Antibody variants against a gamma-butyrobetaine hydroxylase-like domain

The target is a gamma-butyrobetaine hydroxylase-like N-terminal domain-containing protein, and the sequence shown may be one domain of it. The site combines its N-terminal segment, a loop with its flanking strands, and a tryptophan on a helix.

Target sequence: MRIPTAIKLHKASKTLELEYGSDERHVLSAEFLRVHSPSAEVQGHGNPVLQTGKLNVGLEQIEPAGQYALKLTFSDGHDSGLFTWDYLERLALNRQALWEDYLEALKKAGKSRDPDESVVKLML

Starting antibody Fv: VH: QVQLQESGAGLVKPSETLSLTCGVAGGSVSIGFWSWIRQPPGKGLEWIGEILAAQITTYNPSLKSRVTISVDTSKSQFSLKLSSVTAADTAVYYCARTKVGEEPIFGFAYWGQGTLVTVSS VL: DIQMTQSPSILSASVGDRVTITCRASQSIGSFLAWYQQKPGKAPTLVIYDASKLQSGVPSRFSGTESGTEFTLTISSLQPDDFATYYCQQYFDNPLTFGQGTKLEIK

Predicted complex (target, then binder):
Amino acid sequence: MRIPTAIKLHKASKTLELEYGSDERHVLSAEFLRVHSPSAEVQGHGNPVLQTGKLNVGLEQIEPAGQYALKLTFSDGHDSGLFTWDYLERLALNRQALWEDYLEALKKAGKSRDPDESVVKLML
Amino acid sequence: QVQLQESGAGLVKPSETLSLTCGVAGGSVSIGFWSWIRQPPGKGLEWIGEILAAQITTYNPSLKSRVTISVDTSKSQFSLKLSSVTAADTAVYYCARTKVGEEPIFGFAYWGQGTLVTVSS
Amino acid sequence: DIQMTQSPSILSASVGDRVTITCRASQSIGSFLAWYQQKPGKAPTLVIYDASKLQSGVPSRFSGTESGTEFTLTISSLQPDDFATYYCQQYFDNPLTFGQGTKLEIK
């Protein structure tokens, strides 16, 4: 388990940048972090709840929770997930695979990243 | 091996600013949590605040309006400023840090020796 | 703020005794608790971290346990060097807070 050597919040691009030494850099979108939040709302008591409509979610604030985690405040008001240093590292190292799994889960559920999408399937 | 040493004026006048520096040897001041803690004579320990990754400060709400913690990476130092002091701010002041690496230790694995600051009234 | 309440405030004991110091958190803090030893005129030193893990260089007679919001520091056979004040401290949430201390005195 590593603690980042730099933590940069980019509000305009809606990203969190994590550095682990001078040569290892990860950029995580606010949407990616939001849909993988460790909060009870997202983790559903062991049955994860598929998060939809989060395309435009931004990251408003970061602050330490004690010394063990980073608390993220999202633009949709979600702030109940505490991202442990180990969990942040796991998200960073597995970003591509987790993102692909999320997109596949949306496809299988007939859901969207778009908060405004009215899903009208074929009406015949 | 990380070594911490507090320095600064031991006597501060009421209403002035208390200013301390913690010199750091054997580690990078830009990695992990770097903290200030105080202990009034004969009393317990109070966390003042800390800085994470030389960037993100968190302060005890009871002191937040008067506290600044900062880092000078070029000098391997981090500092405490406490404005508008009163006799209640008389205490031994410690700098402290977490252990980092593959097996981190949260809390305060390393402490300075402490320095007494007296606010004369 | 999370209050950390230690008991007893003062503990008198003899060399060779098994002693127990208790710390209770005002809410759940997981295992994010440390124990410190402080001798007069000296800085605190870390004894236990993560509620039960022994810091490097600390004698094995020291141990920590937890049950719910109650945390216990135990010294299995008290030595002369162990007479000191002990503090618990939580690092679960800000502000970081210490217990009021337990002074361990020679009987």
């Amino acid at each position: 388990m590593r603690i980042p050597t730099a933590i940069k919040l980019h509000k305009a691009s809606k990203t969190l940048e994590l550095e682990y030494g001078s040569d290892e850099r990860h950029v995580l979108s606010a949407e990616f972090l939001r849909v993988h939040s460790p909060s009870a709302e997202v983790q559903g008591h062991g049955n994860p709840v598929l998060q939809t409509g989060k395309l435009n979610v931004g990251l408003e604030q970061i602050e330490p929770a004690g010394q063990y985690a980073l608390k993220l405040t999202f633009s949709d008001g979600h702030d109940s997930g505490l991202f442990t240093w180990d969990y942040l590292e796991r998200l960073a190292l597995n970003r591509q695979a987790l993102w692909e799994d999320y997109l596949e889960a949306l496809k299988k559920a007939g859901k969207s990243r778009d908060p405004d999408e009215s899903v009208v399937k074929l009406m015949l | 091996q990380v070594q911490l040493q507090e320095s600064g004026a031991g006597l501060v006048k009421p209403s002035e600013t208390l200013s301390l520096t913690c010199g750091v040897a054997g580690g990078s001041v830009s990695i992990g949590f770097w903290s200030w803690i105080r202990q009034p004579p004969g009393k317990g320990l109070e966390w003042i605040g800390e800085i994470l990754a030389a960037q993100i400060t968190t302060y005890n709400p009871s002191l937040k309006s008067r506290v600044t913690i900062s880092v000078d990476t070029s000098k391997s130092q981090f500092s405490l400023k406490l404005s508008s002091v009163t006799a209640a701010d008389t205490a031994v002041y410690y700098c402290a840090r977490t252990k980092v690496g593959e097996e981190p230790i949260f809390g305060f694995a390393y402490w300075g020796q402490g320095t007494l600051v007296t606010v004369s009234s | 703020d999370i209050q950390m309440t230690q008991s007893p405030s003062i503990l008198s004991a003899s060399v060779g005794d098994r002693v127990t110091i208790t710390c209770r958190a005002s809410q759940s803090i997981g295992s994010f608790l440390a124990w410190y030893q402080q001798k007069p005129g000296k800085a605190p030193t870390l004894v236990i971290y993560d509620a039960s893990k022994l810091q490097s260089g600390v004698p094995s007679r020291f141990s920590g346990t937890e049950s719910g919001t109650e945390f216990t520091l135990t010294i299995s056979s008290l030595q002369p060097d162990d007479f000191a004040t002990y503090y618990c401290q939580q690092y679960f949430d800000n502000p970081l807070t210490f217990g009021q201390g337990t002074k361990l005195e020679i009987k």

Numbering is sequential along each chain, and antibody residues are marked VH or VL. Initially, target Gln67 in the loop hydrogen-bonds with VH Glu50 and the backbones of VH Gly107 and VL Tyr91, while hydrophobic side chains meet target residues including Pro64, Tyr68 and Trp85. All structures and outcomes are computed, so the rankings express predicted interface quality without experimental support. Each variant is made from and compared with the current lead, at first the starting design.

Problem: What does VL F32N do?

Solution: It is predicted to be neutral and is not kept. VL Phe32 in CDR-L1 rests against target Tyr68, which asparagine only grazes. The contact between the two rings appears to contribute little.

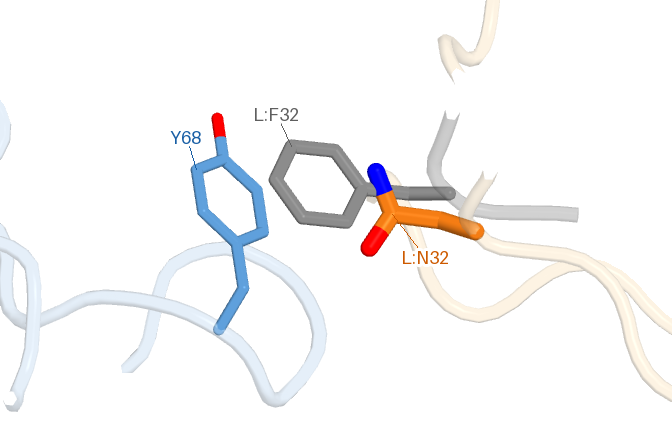
VL F32N is shown beside target Tyr68, with the old side chain gray, the new one orange and the target blue. Only one of the repeated predictions is pictured each time, with dashes for its possible hydrogen bonds; the text follows the consensus of the predictions, so the two can differ.

Problem: How does VH S35K compare with the current lead?

Solution: It ranks far worse. VH Ser35 in CDR-H1 lies just within reach of target Gln67, and the lysine variant cannot be placed reliably. A long, charged side chain may crowd the hydrogen bonds around that glutamine.

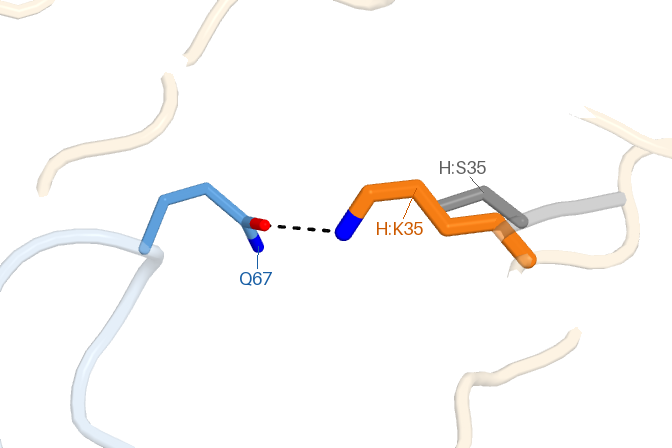
VH S35K is shown with target Gln67.

Problem: What follows from VH F33Y?

Solution: Predicted affinity is lower. VH Phe33 in CDR-H1 contacts target Pro64, Gln67 and Trp85. Tyrosine adds only a hydroxyl, yet the binding arrangement becomes uncertain, perhaps because that group finds too little room or no hydrogen-bond partner.

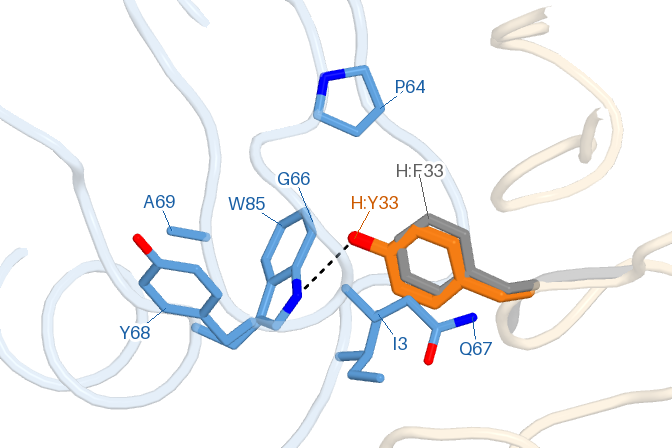
VH F33Y appears among target Ile3, Pro64, Gly66, Gln67, Tyr68, Ala69 and Trp85.

Problem: How does VL F32A fare?

Solution: It ranks about the same, and the current lead stays. Alanine gives up the contact with target Tyr68 and forms no lasting substitute. As with asparagine, the ring at this position seems dispensable.

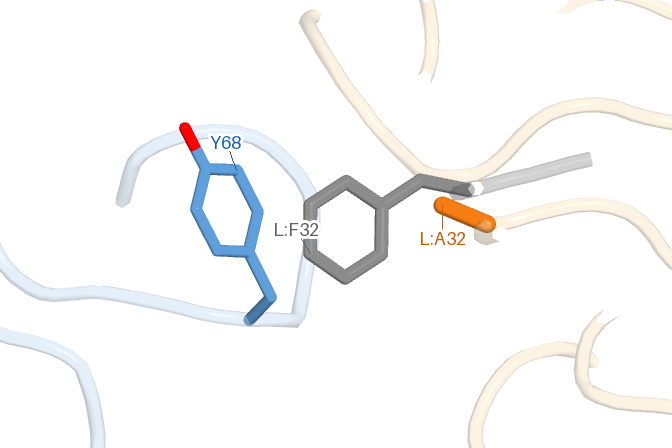
VL F32A is drawn next to target Tyr68.

Problem: What is the effect of VH F33L/VL N94D?

Solution: The pair is expected to reduce affinity greatly. In the current lead, VH Phe33 meets target Pro64, Gln67 and Trp85, and VL Asn94 in CDR-L3 hydrogen-bonds to the backbone of target Pro64. The variant yields no dependable complex. Leucine lacks the broad ring face and aspartate lacks the amide donor, so either or both could be responsible.

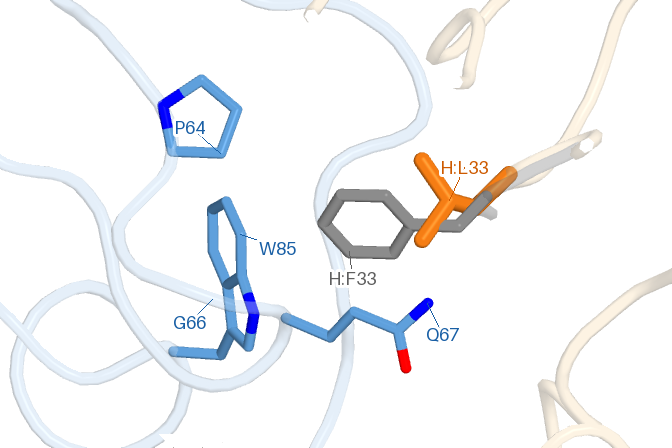
VH F33L, overlaid on the earlier design's pose, is shown with target Pro64, Gly66, Gln67 and Trp85.

Problem: Where does VH L52Y rank?

Solution: It ranks worse. VH Leu52 in CDR-H2 sits against target Ile7 and Trp85, a nonpolar surface suited to leucine. The tyrosine's placement is unresolved, but its larger, polar-tipped ring may fit that surface poorly.

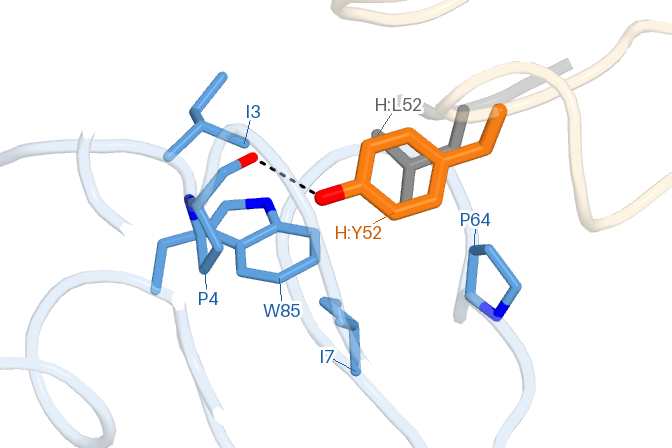
VH L52Y appears with target Ile3, Pro4, Ile7, Pro64 and Trp85.

Problem: What happens with VH I31Q/VL N94F?

Solution: The combination is predicted to be deleterious. VH Ile31 in CDR-H1 originally touches target Thr5, and VL Asn94 bonds to the backbone of target Pro64. The new contacts are uncertain. A phenylalanine side chain cannot make that bond, but its effect cannot be separated from that of the more polar glutamine.

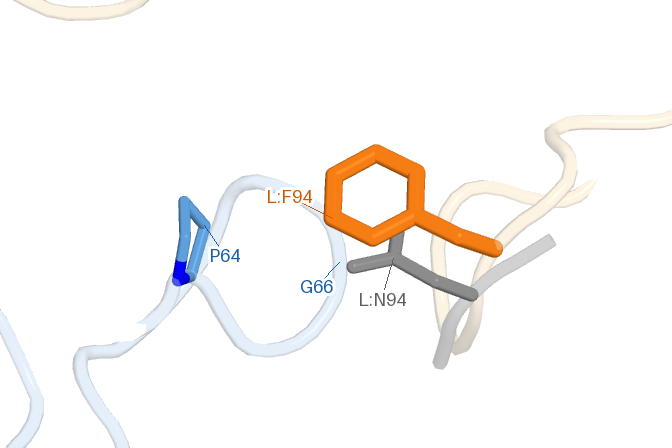
VL N94F is shown near target Pro64 and Gly66.

Problem: How does VH F33D affect the design?

Solution: Predicted affinity is much lower, and no trustworthy binding geometry emerges. A small, charged group replaces the ring that meets target Pro64, Gln67 and Trp85. Together with the tyrosine result, this suggests a preference for a nonpolar side chain shaped like phenylalanine.

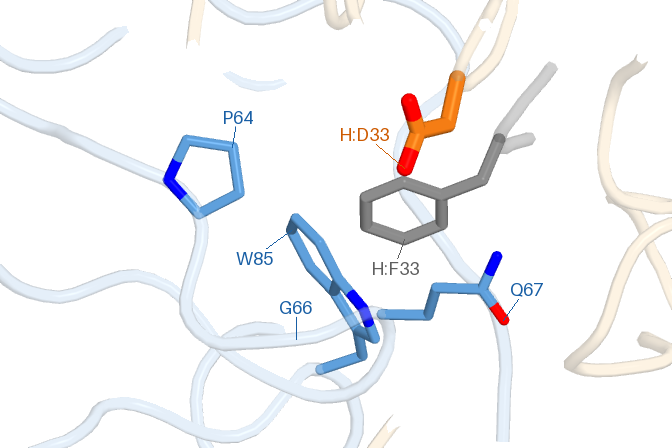
VH F33D is drawn with target Pro64, Gly66, Gln67 and Trp85.

Problem: What is the outcome of VH G101L?

Solution: It is expected to reduce affinity. VH Gly101 in CDR-H3 only brushes target Met1, and the variant has no reliable placement, so contacts explain little. Glycine may permit a loop shape that leucine disfavors.

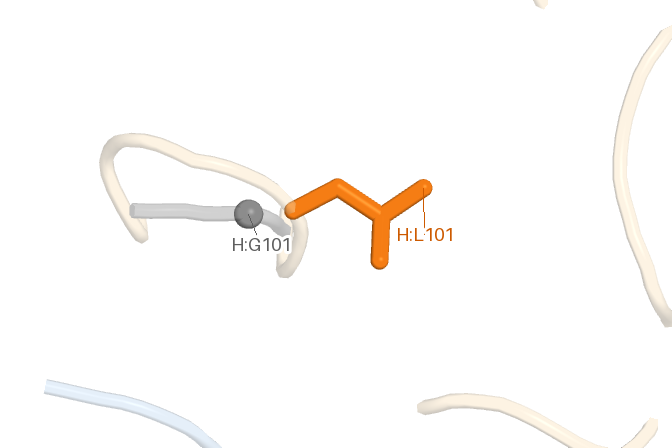
VH G101L is shown with no target residue close enough to draw.

Problem: How does VL F32L compare?

Solution: Predicted affinity is essentially unchanged, so the starting design remains the current lead. Leucine preserves the contact with target Tyr68, yet earns the same verdict as asparagine and alanine. The ranking seems insensitive to this contact.

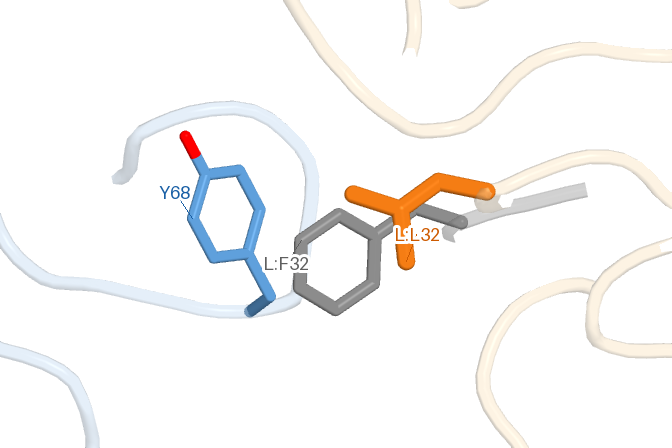
VL F32L appears beside target Tyr68.

Problem: What does VH A53N do?

Solution: It ranks better and becomes the current lead. VH Ala53 in CDR-H2 scarcely reaches target Pro4 and Thr5, whereas asparagine hydrogen-bonds to the backbone of target Pro4. Proline's backbone offers a carbonyl acceptor, a natural partner for an amide donor. This bond plausibly outweighs the accompanying loss of contact between VH Ile56 and target Ile7.

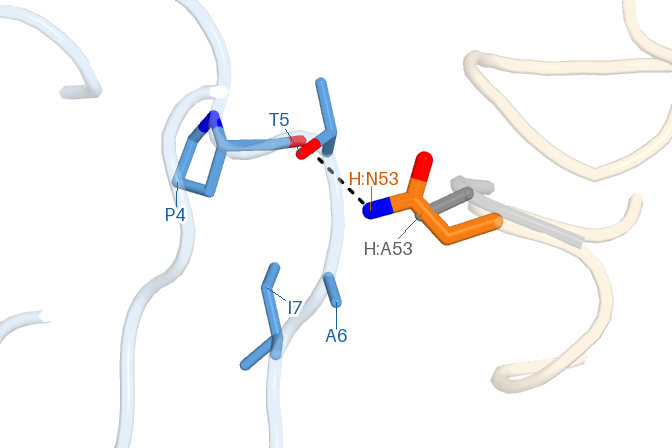
VH A53N is shown with target Pro4, Thr5, Ala6 and Ile7.

Problem: What follows from VH I56L/F106L?

Solution: The pair is expected to enhance affinity, and both replacements are carried forward. In CDR-H2, VH Leu56 retains isoleucine's contacts with target Ile62 and Pro64. In CDR-H3, VH Leu106 still meets target Met1 and Gln67 but exchanges Ile3 and Trp85 for Tyr68. VL Asn94 also gains a hydrogen bond to the backbone of target Gly66. The target loop may sit more snugly, though neither replacement can be credited alone.

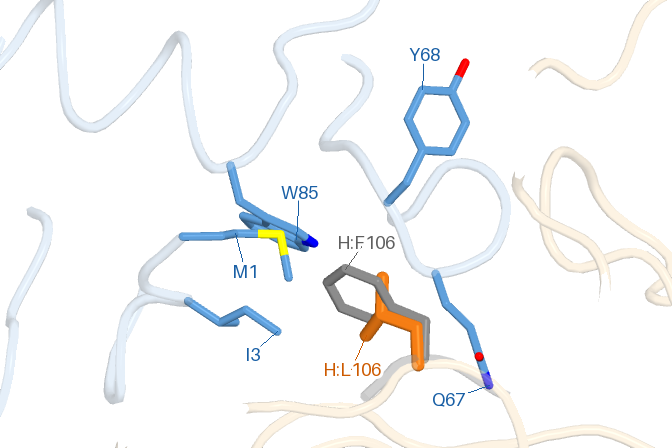
VH F106L appears among target Met1, Ile3, Gln67, Tyr68 and Trp85.

Problem: How does VH Q55W/VL F92W fare?

Solution: It ranks far worse than the current lead. There, VH Gln55 in CDR-H2 hydrogen-bonds to the backbone of target Ile7, and VL Phe92 in CDR-L3 leans on target Tyr68. With both tryptophans, the complex is poorly defined. Loss of the glutamine's bond, added bulk at either position, or both may be the cause.

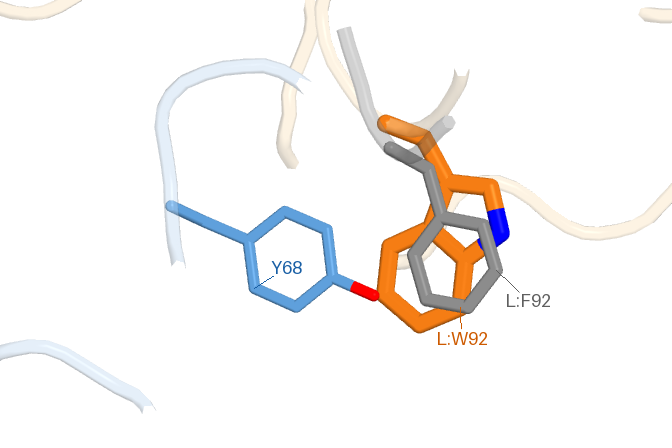
VL F92W is drawn beside target Tyr68.

Problem: What is the effect of VH W34S?

Solution: It is predicted to be beneficial and joins the current lead. Neither tryptophan nor serine at this CDR-H1 position makes sustained contact with the target, and neighboring VH Phe33 loses its contact with target Trp85. The contacts do not explain the gain, which might come indirectly from a change in loop shape.

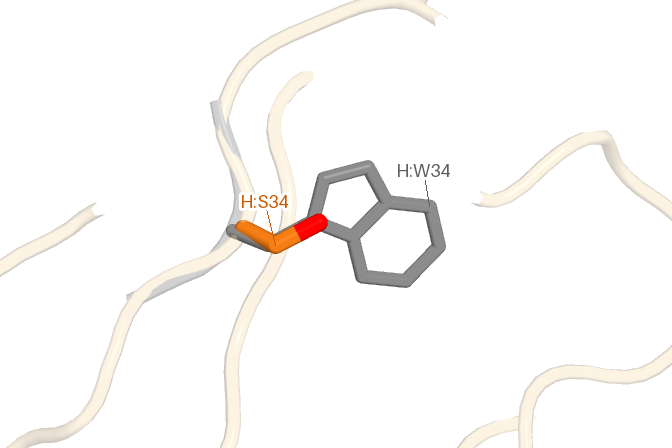
VH W34S is shown with no target residue within drawing range.

Problem: Where does VH Q55I rank?

Solution: It ranks worse and is set aside. Glutamine's hydrogen bond to the backbone of target Ile7 gives way to a glancing contact with that residue. Isoleucine's side chain has no donor or acceptor, so the missing bond is the likely cost.

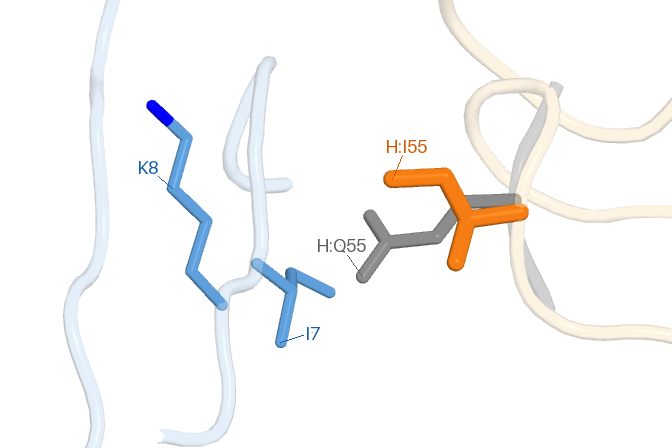
VH Q55I appears with target Ile7 and Lys8.

Problem: What happens with VL F92V?

Solution: It is predicted to be neutral, leaving the current lead in place. Valine lies against target Tyr68 as phenylalanine does, which suggests that a smaller nonpolar side chain is sufficient here.

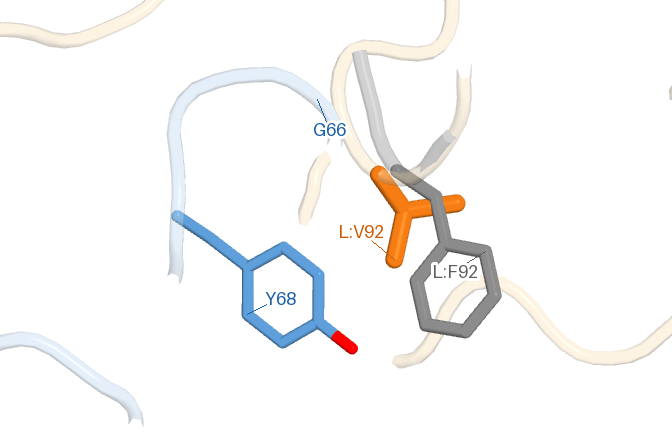
VL F92V is shown near target Gly66 and Tyr68.

Problem: How does VH I31L compare?

Solution: It ranks about level with the current lead and is not adopted. Both isomers contact target Thr5, whose methyl group offers a small nonpolar surface. The difference in branching seems unimportant.

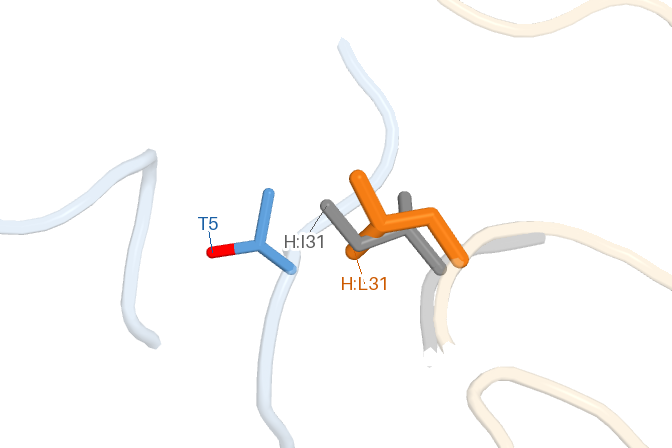
VH I31L is drawn next to target Thr5.

The best design overall carries VH W34S/A53N/I56L/F106L with VL unchanged. It ranks far better than the start, and its interface is predicted with moderate confidence.

Final sequences: VH: QVQLQESGAGLVKPSETLSLTCGVAGGSVSIGFSSWIRQPPGKGLEWIGEILNAQLTTYNPSLKSRVTISVDTSKSQFSLKLSSVTAADTAVYYCARTKVGEEPILGFAYWGQGTLVTVSS VL: DIQMTQSPSILSASVGDRVTITCRASQSIGSFLAWYQQKPGKAPTLVIYDASKLQSGVPSRFSGTESGTEFTLTISSLQPDDFATYYCQQYFDNPLTFGQGTKLEIK

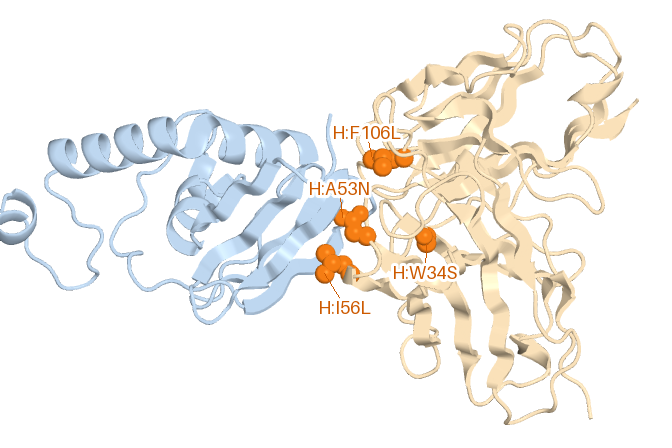
The final complex is shown with the target pale blue, the antibody pale orange and the side chains that differ from the start as orange spheres.

The predictions favor a binder that surrounds target Gln67 and hydrogen-bonds to exposed target backbone. VH Glu50 and the backbones of VH Gly107 and VL Tyr91 hold that glutamine, with VL Leu96 alongside, although no variant tests these positions. Amide side chains suit the backbone sites: VH Asn53 at target Pro4, VH Gln55 at target Ile7, and VL Asn94 at target Pro64 and Gly66. Single replacements support the first two, while VL Asn94 is changed only in pairs.

For the nonpolar contacts, the predictions favor phenylalanine at VH 33, leucine at VH 52, and leucines at VH 56 and 106 taken together. With little or no direct contact, serine is preferred to tryptophan at VH 34 and glycine to leucine at VH 101. VL 32 is permissive, VL 92 accepts valine, and VH 31 accepts leucine. The replacements to avoid are those that put charge at VH 33 or 35, tyrosine at VH 33 or 52, isoleucine at VH 55, or tryptophans at VH 55 and VL 92 together.